The target is a CENP-V/GFA domain-containing protein from Alphaproteobacteria.

Target sequence, whose residues carry no prefix: MEHRGGCHCGNLRVKLRLTRPPGDNPLRSCSCSFCRAHATRTLSDPGGLFEVWAEDWSLVEHYRFGSQTADFLICRRCGVYVGAVCETPSGLRAVVNTKALDDREAFSQGPTRRDHEGETTEARLARRGANWMPAVLHRAD

Starting antibody Fv, numbered sequentially along its heavy (H:) and light (L:) chains: VH: QVQLVQSGAEVKKPGASVKVSCKAFGYTFTKHSLHWVRQAPGQGLEWVGWIFPKLGLTNYAQKFQGRVTMTRDTSISTAYMELSRLRSDDTAVYYCARISDAPGALDIWGQGTMVTVSS VL: DIQMTQSPSSVSASVGDRVTIACRASESVGYLLNWYQQRPGKAPQLLIYANDFLQSGVPSRFSGSGSGTDFTLTINSLQPEDFATYYCQQLYNNVSTFGGGTKLEIK

Modelled complex:
Amino acid sequence: MEHRGGCHCGNLRVKLRLTRPPGDNPLRSCSCSFCRAHATRTLSDPGGLFEVWAEDWSLVEHYRFGSQTADFLICRRCGVYVGAVCETPSGLRAVVNTKALDDREAFSQGPTRRDHEGETTEARLARRGANWMPAVLHRAD
Amino acid sequence: QVQLVQSGAEVKKPGASVKVSCKAFGYTFTKHSLHWVRQAPGQGLEWVGWIFPKLGLTNYAQKFQGRVTMTRDTSISTAYMELSRLRSDDTAVYYCARISDAPGALDIWGQGTMVTVSS
Amino acid sequence: DIQMTQSPSSVSASVGDRVTIACRASESVGYLLNWYQQRPGKAPQLLIYANDFLQSGVPSRFSGSGSGTDFTLTINSLQPEDFATYYCQQLYNNVSTFGGGTKLEIK
């Protein structure tokens, strides 16, 4: 199951491979201030694959906050957040913001609120390594 | 140049321990897990486990639980694998390999360290 | 642990032939399947990662396909340097296993 998306101006482009239909993937709404401000609906599939291209990587913000353990990928030109990436023991892992997908309406299931407050860095990286989606960032240069 | 350089061959008796080192060059040591993979003579590849140097986190294949310990010294960009209570069937070439920026792929391999266990 | 079964265990082929090697996982690994080449006396080298991505520097005659439990490595128009042993590998849920290998021999 392949899905495409990106930011509004076309600088960030994404491709998402899922092992299940859109509706069978749990969506999450994180309670952190960033995710609430963006009204995000995030998804990961541990057997899937999240790929990211940029026309110009210098226009991609790698935003970090809180525990500083993940890069939130935001286009500087148009402001769209496409997903977050994290270096884990199992390699680069990601969650996708389903609002950035072209077929976002196929992901209409209700989200589950998630709160990871108080989690240690070790626990966070282990959880992401197991549950977050494999990711590839295609750097042109 | 990105490379992994391993310690030299070891000959051990049954019941002893061995500690193999793997020194990383040319990349940020703490950002990539190092995996250990062994290969007995004439046999295939067998995964032993990984260490994530940033935090010292490890995961071992169940076969090696209780006999293997993986450690690292980030000040010299070096990972270690220690295998205890050696048996003759532990005779193998032991490789360290780096996980790439690509998910789950081992893109840079050390030259291998032959460990021979004989009485 | 997820078991990886490769077939065939060996294959004889000529320069210029097309060869396929199969890898089967005992349970789904999604797209998380890698292929390695090992020449005699050398460390393995990554060929293909995440099912169908060529590692940098790998010739386009190599390709991967499949998903879930069934995967195939294809070598189009074999060259002399391709005679080696090939391994598949999965790293699902932070645990890795390798297939038993396929030895590709000349003739």

Every structure and outcome here comes from computation, and none has been measured in an assay.

## Candidate 1

The starting design receives phenylalanine in place of H:Ser33 and glutamate in place of L:Tyr31, and the predicted verdict is strongly destabilizing for binding. H:Ser33 hydrogen-bonds to the backbone of Pro89, while L:Tyr31 rests against Arg17 and Gly48 and pairs its backbone with that of Gly47. The variant cannot be placed reliably on the target, so its contacts are unknown, and either mutation could be responsible. The starting design remains the current lead.

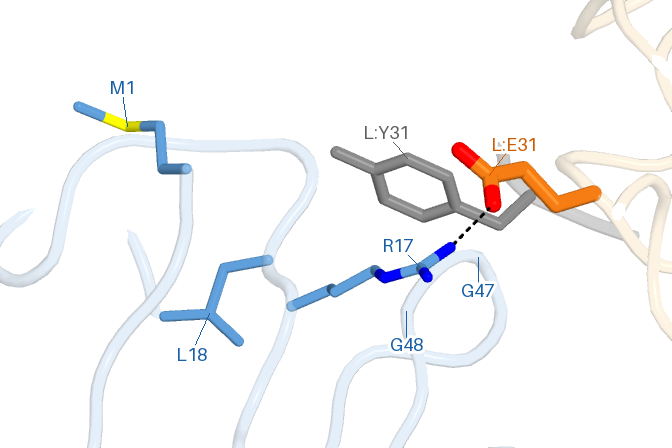
Glutamate (orange) in place of L:Tyr31 (gray), with target residues including Arg17, Gly47 and Gly48 in blue. The close-ups each come from a single predicted structure, whose polar contacts are dashed; only those that persist from model to model count as bonds in the text.

## Candidate 2

Set against the current lead, a variant with tyrosine in place of H:Leu55 shows superior predicted binding. The leucine, in CDR-H2, touches Thr121 and Glu122 on a target helix. Tyrosine keeps both and reaches Leu125, suggesting that its larger ring covers the helix face better. Elsewhere, H:Pro103 gains Ala135 and L:Leu91 gains Ser90, while L:Tyr92 loses Gly47. The mutation is kept.

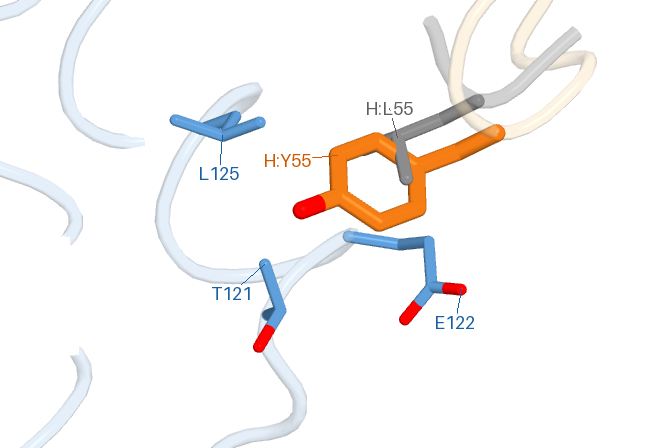
Tyrosine in place of H:Leu55, with Thr121, Glu122 and Leu125.

## Candidate 3

With tyrosine in place of H:Phe52 and phenylalanine in place of L:Tyr92, the binder is expected to engage the target more strongly than the current lead does. One ring gains a hydroxyl and still lies against Pro89 and Leu125; the other loses a hydroxyl and still meets Pro46. These unchanged contacts do not explain the gain. Both mutations go forward.

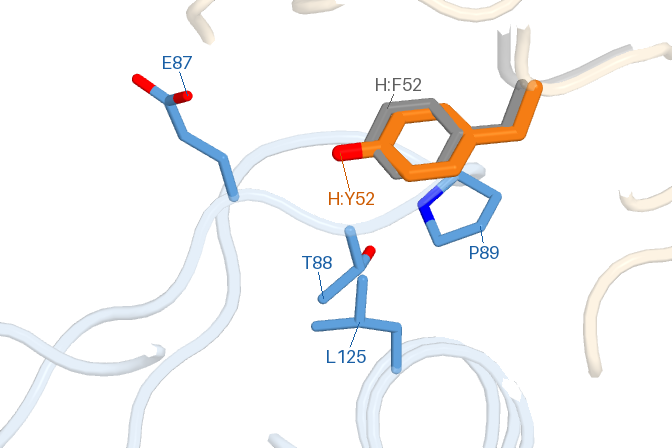
Tyrosine in place of H:Phe52, with Glu87, Thr88, Pro89 and Leu125.

## Candidate 4

Built from the current lead, the variant with glutamine in place of H:Asp101 is the stronger predicted binder. The aspartate, in CDR-H3, only grazes Leu92. Glutamine contacts Glu87 and Gly91 and hydrogen-bonds to the backbones of Thr88 and Leu92, while its own backbone also pairs with Leu92. Removing a negative charge near Glu87 plausibly lets the loop settle closer. H:Ile99 loses its contact with Ser90, and the mutation is kept.

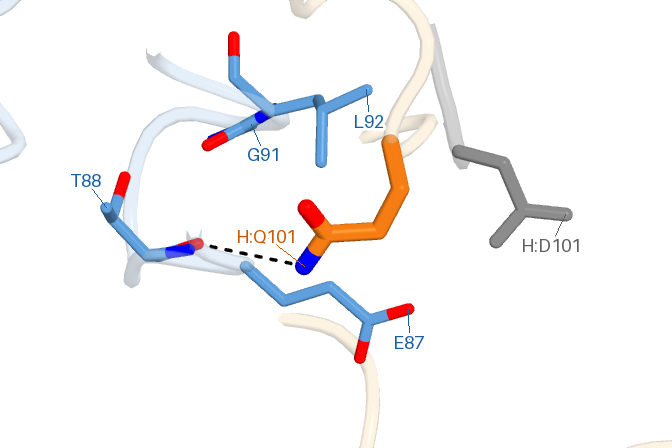
Glutamine in place of H:Asp101, with Glu87, Thr88, Gly91 and Leu92.

## Candidate 5

With leucine in place of L:Phe53 and tyrosine in place of L:Leu91, predicted binding worsens. The CDR-L2 phenylalanine spans Leu49 and Glu51 on a target strand, whereas leucine reaches only Glu51, although L:Ala50 picks up Leu49. Either residue at L:91 touches Ser90, but in the variant H:Gln101 loses Glu87, Gly91 and a hydrogen bond to Leu92. Poorer strand coverage or a disturbed CDR-H3 could account for the loss. Neither mutation is kept.

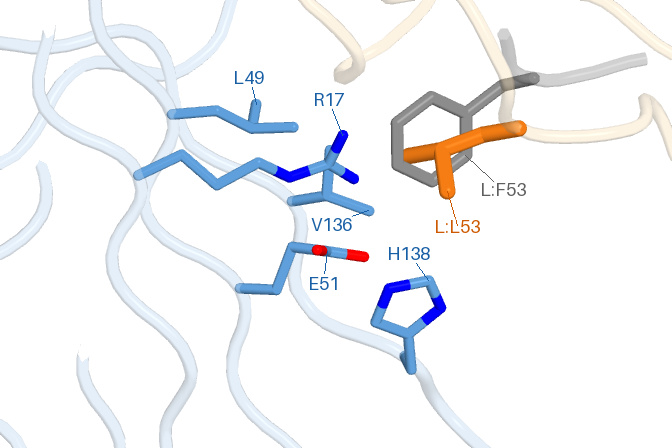
Leucine in place of L:Phe53, with Arg17, Leu49, Glu51, Val136 and His138.

## Candidate 6

Methionine in place of H:Leu57, leucine in place of H:Ile99 and asparagine in place of L:Leu32 merit a look, because together they improve predicted binding. The flexible methionine turns glancing approaches to Pro89, Glu122 and Ala126 into close packing, and H:Leu99 does likewise at Ser90. L:Asn32 trades a nonpolar contact with Pro134 for a hydrogen bond to the Pro46 backbone. Any of these could contribute, and all three join the current lead.

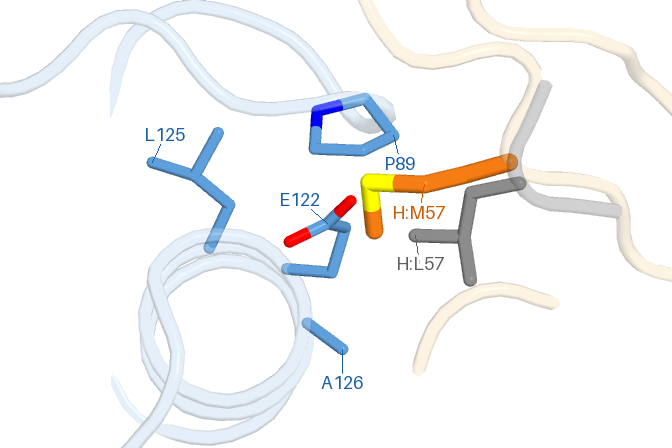
Methionine in place of H:Leu57, with Pro89, Glu122, Leu125 and Ala126.

## Candidate 7

The mutations are glutamate in place of H:Ser33 and tyrosine in place of H:Trp50, and the computed verdict is severely destabilizing for binding. Both original residues hold Pro89, serine by a hydrogen bond and tryptophan through its broad ring. No dependable arrangement of the complex emerges. Added charge and bulk at H:33, or the smaller ring at H:50, may be at fault. Both mutations are dropped.

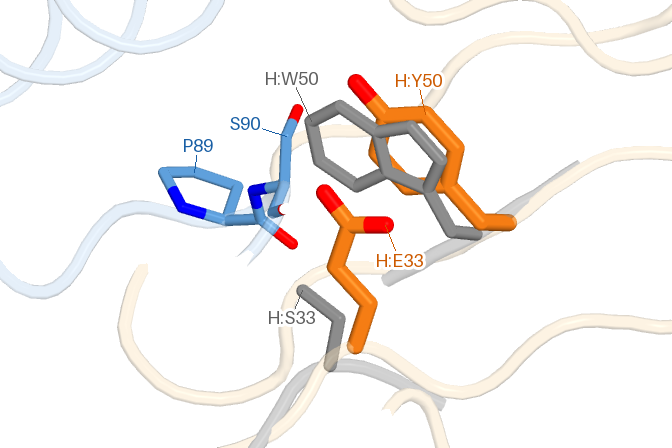
Glutamate in place of H:Ser33 and tyrosine in place of H:Trp50, with Pro89 and Ser90.

## Candidate 8

Compared with the current lead, a variant with threonine in place of H:Gln101 is nearly indistinguishable in predicted binding. Threonine gives up the Glu87 contact and the side-chain hydrogen bond to Leu92, but preserves the backbone pairing with Leu92. The earlier gain over aspartate therefore probably owes more to neutrality and backbone placement than to glutamine's reach. Glutamine stays.

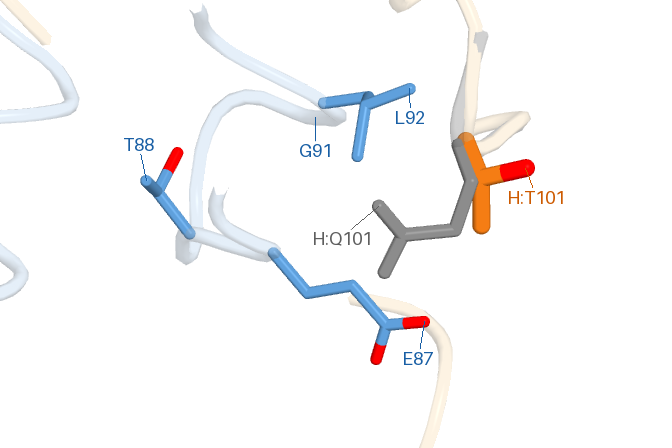
Threonine in place of H:Gln101, with Glu87, Thr88, Gly91 and Leu92.

## Candidate 9

With isoleucine in place of H:Met57 and leucine in place of L:Asn32, the binder is predicted to engage the target less strongly than the current lead does. Isoleucine retains Glu122 but loses Pro89 and Ala126. Leucine recovers Pro134 at the expense of the Pro46 hydrogen bond, and L:Asn94 loses its bond to the Ala126 backbone. Since both chains change, this comparison cannot apportion the cost. The current lead stands.

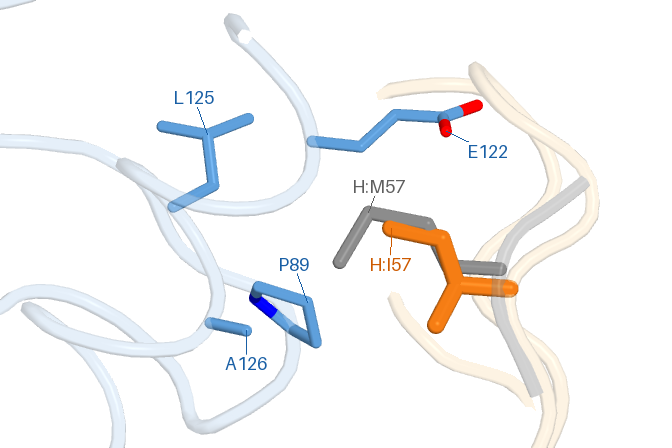
Isoleucine in place of H:Met57, with Pro89, Glu122, Leu125 and Ala126.

## Candidate 10

Made from the current lead, the variant with glutamate in place of L:Gly30 is by far the weaker predicted binder. The CDR-L1 glycine only brushes Thr19 and Gly47, and glutamate packs against both. Across the interface, however, H:Tyr55 loses Glu122, H:Met57 loses Ala126 and H:Gln101 loses Glu87. A charged side chain where there was none may shift the whole binder, or the loop may need glycine's flexibility. Glycine is retained.

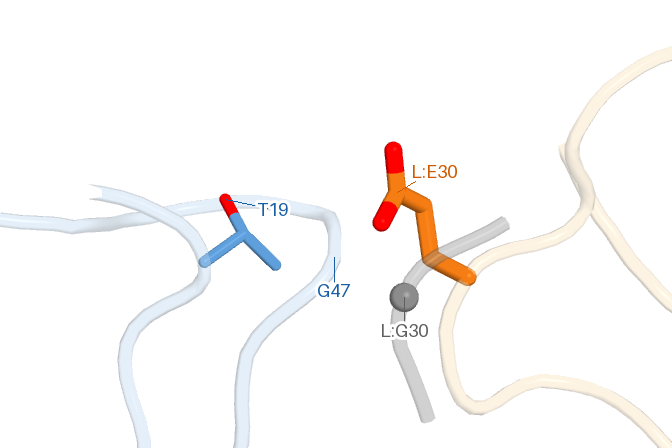
Glutamate in place of L:Gly30, with Thr19 and Gly47.

## Candidate 11

With arginine in place of H:Ser33, modelled binding worsens sharply. The small CDR-H1 serine hydrogen-bonds to the Pro89 backbone, whereas the arginine variant has no well-defined position on the target. This single mutation shows that H:33 is sensitive on its own, probably because a long side chain cannot reproduce serine's close approach. Serine stays.

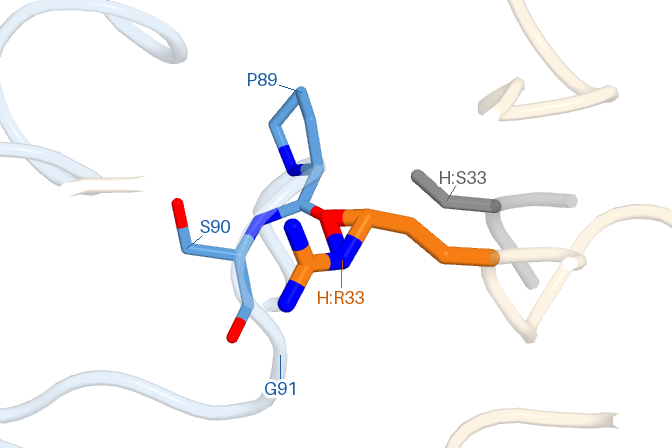
Arginine in place of H:Ser33, with Pro89, Ser90 and Gly91.

## Candidate 12

Phenylalanine in place of H:Tyr55, glutamine in place of H:Ala102 and leucine in place of L:Asn94 merit a look, because together they hardly move predicted binding. Phenylalanine keeps tyrosine's helix contacts. Glutamine retains Leu92 and adds Val136 and a hydrogen bond to the Leu137 backbone. Leucine still touches Gly129 and Ala130 but cannot make asparagine's hydrogen bonds to Ser90 and Ala126. Gains and losses may cancel, and none of the mutations is adopted.

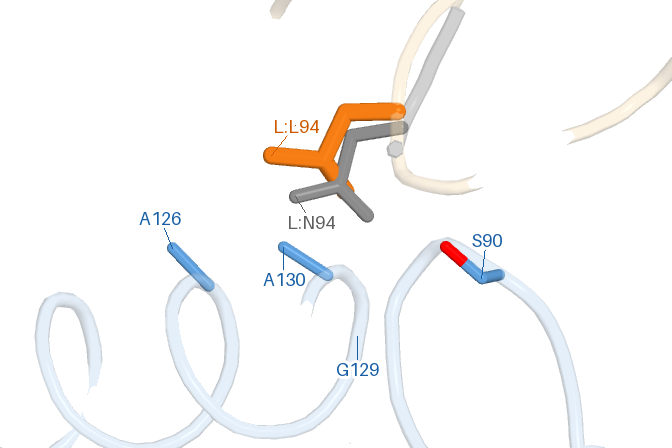
Leucine in place of L:Asn94, with Ser90, Ala126, Gly129 and Ala130.

## Candidate 13

The sole mutation is isoleucine in place of H:Met57, and the predicted verdict is destabilizing for binding. As in candidate 9, Pro89 and Ala126 are lost while Glu122 remains, and here the cost belongs to this position alone. Methionine's long, unbranched chain seems to bridge the target's loop and helix better than branched isoleucine or leucine can. Methionine stays.

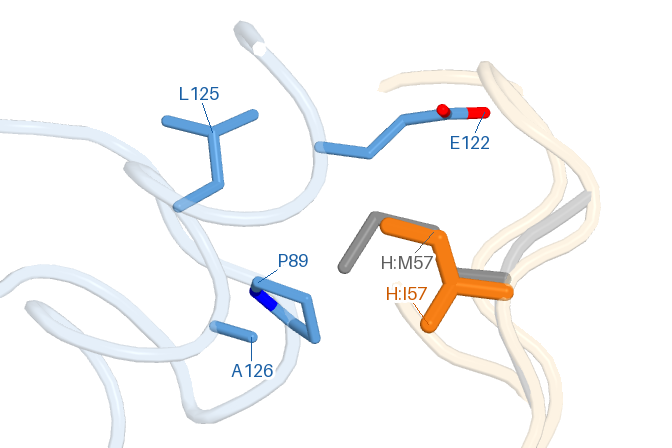
Isoleucine in place of H:Met57, with Pro89, Glu122, Leu125 and Ala126.

## Candidate 14

Set against the current lead, a variant with arginine in place of H:Ser33, alanine in place of H:Pro103 and isoleucine in place of L:Asn32 shows far inferior predicted binding. The original residues hydrogen-bond to Pro89, Arg93 and Pro46, respectively, and the proline also touches Val136. The new complex is too uncertain to interpret. Arginine alone is enough for a large loss, so little can be learned about the other mutations. All are discarded.

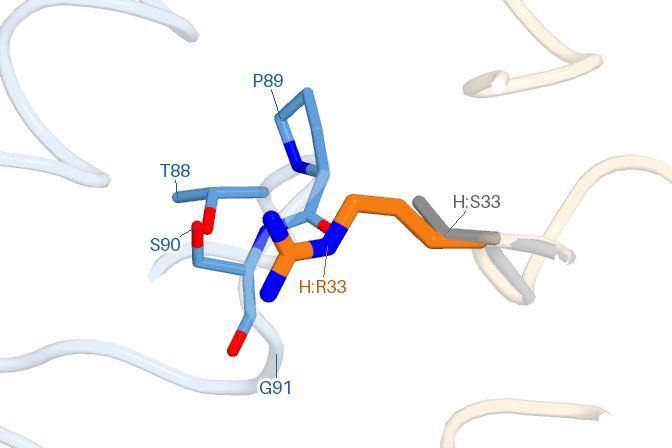
Arginine in place of H:Ser33, overlaid on the current lead's pose, with Thr88, Pro89, Ser90 and Gly91.

## Candidate 15

With tyrosine in place of H:Ser33 and leucine in place of L:Asn32, the binder is expected to hold the target less strongly than the current lead does. Both mutations exchange hydrogen bonds to the target backbone for packing, tyrosine against Thr88 and Pro89 and leucine against Pro134. H:Tyr52 leaves Thr88 and Pro89 for Leu125, as though displaced by the new ring. In addition, H:Lys31 loses its salt bridge to Glu87, and H:Lys54 nears the like-charged Arg64. Either mutation may contribute, and neither is kept.

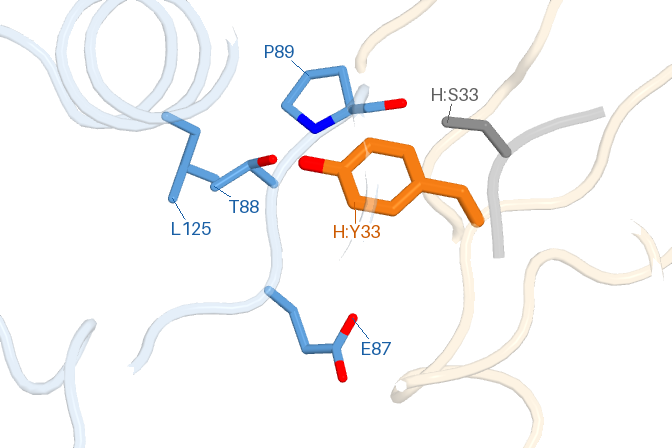
Tyrosine in place of H:Ser33, with Glu87, Thr88, Pro89 and Leu125.

## Candidate 16

Built from the current lead, the variant with glutamine in place of H:Ala102 and lysine in place of L:Asn93 is the stronger predicted binder. Glutamine keeps the Leu92 contact and again hydrogen-bonds to the Leu137 backbone. The CDR-L3 asparagine scarcely reaches Ala130, whereas the longer lysine lies against both Ala130 and Pro46. Together these additions apparently outweigh the loss of Glu87 contacts by H:Lys31 and H:Gln101, though neither mutation is tested alone. Both are kept.

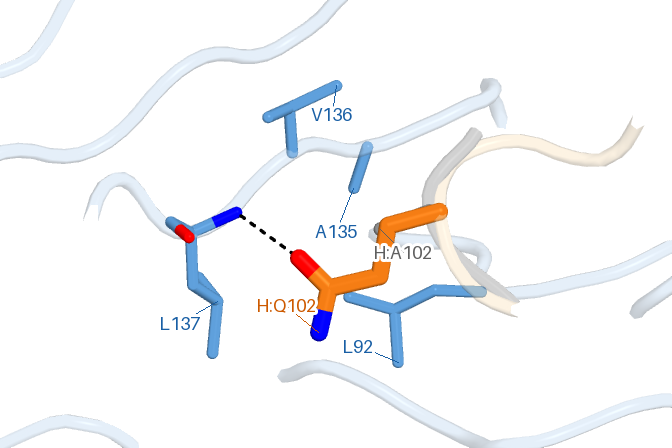
Glutamine in place of H:Ala102, with Leu92, Ala135, Val136 and Leu137.

## What the predictions favor

Candidate 16 is the best design overall, with predicted binding far better than the starting design's and a confidently modelled interface.

Its sequence: VH: QVQLVQSGAEVKKPGASVKVSCKAFGYTFTKHSLHWVRQAPGQGLEWVGWIYPKYGMTNYAQKFQGRVTMTRDTSISTAYMELSRLRSDDTAVYYCARLSQQPGALDIWGQGTMVTVSS VL: DIQMTQSPSSVSASVGDRVTIACRASESVGYNLNWYQQRPGKAPQLLIYANDFLQSGVPSRFSGSGSGTDFTLTINSLQPEDFATYYCQQLFKNVSTFGGGTKLEIK

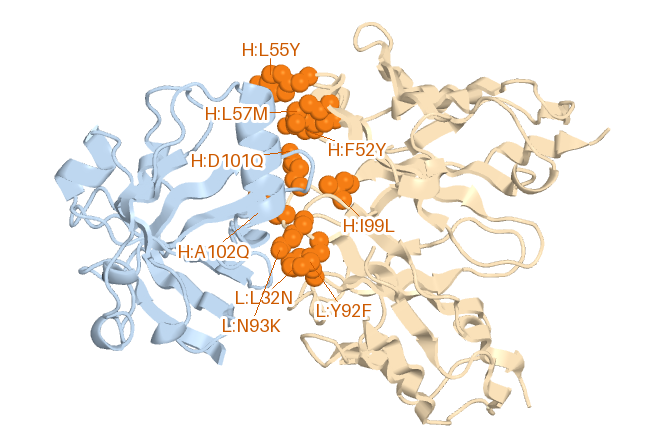
The final complex, with the target pale blue, the binder pale orange and side chains that differ from the start as orange spheres.

The predictions favor a close fit around the target's Pro89 loop: a small hydrogen-bonding serine at H:33, with aromatic rings at H:50 and H:52 alongside. The neighboring helix is best served by an aromatic residue at H:55 and a long, unbranched methionine at H:57. In CDR-H3, a neutral residue at H:101, either glutamine or threonine, supports backbone pairing with Leu92.

Glutamine at H:102 and asparagine at L:32 offer amides to the target backbone, while leucine at H:99, phenylalanine at L:92 and lysine at L:93 provide packing, although each is favored only as part of a combination. H:Pro103, the rings of L:Tyr31 and L:Phe53, the hydrogen bonds of L:Asn94 and a salt bridge from L:Asp52 to Arg17 complete the modelled interface.

The predictions argue against bulky or charged residues at H:33, glutamate at L:30, aspartate at H:101 and isoleucine at H:57, as well as leucine at L:53 paired with tyrosine at L:91.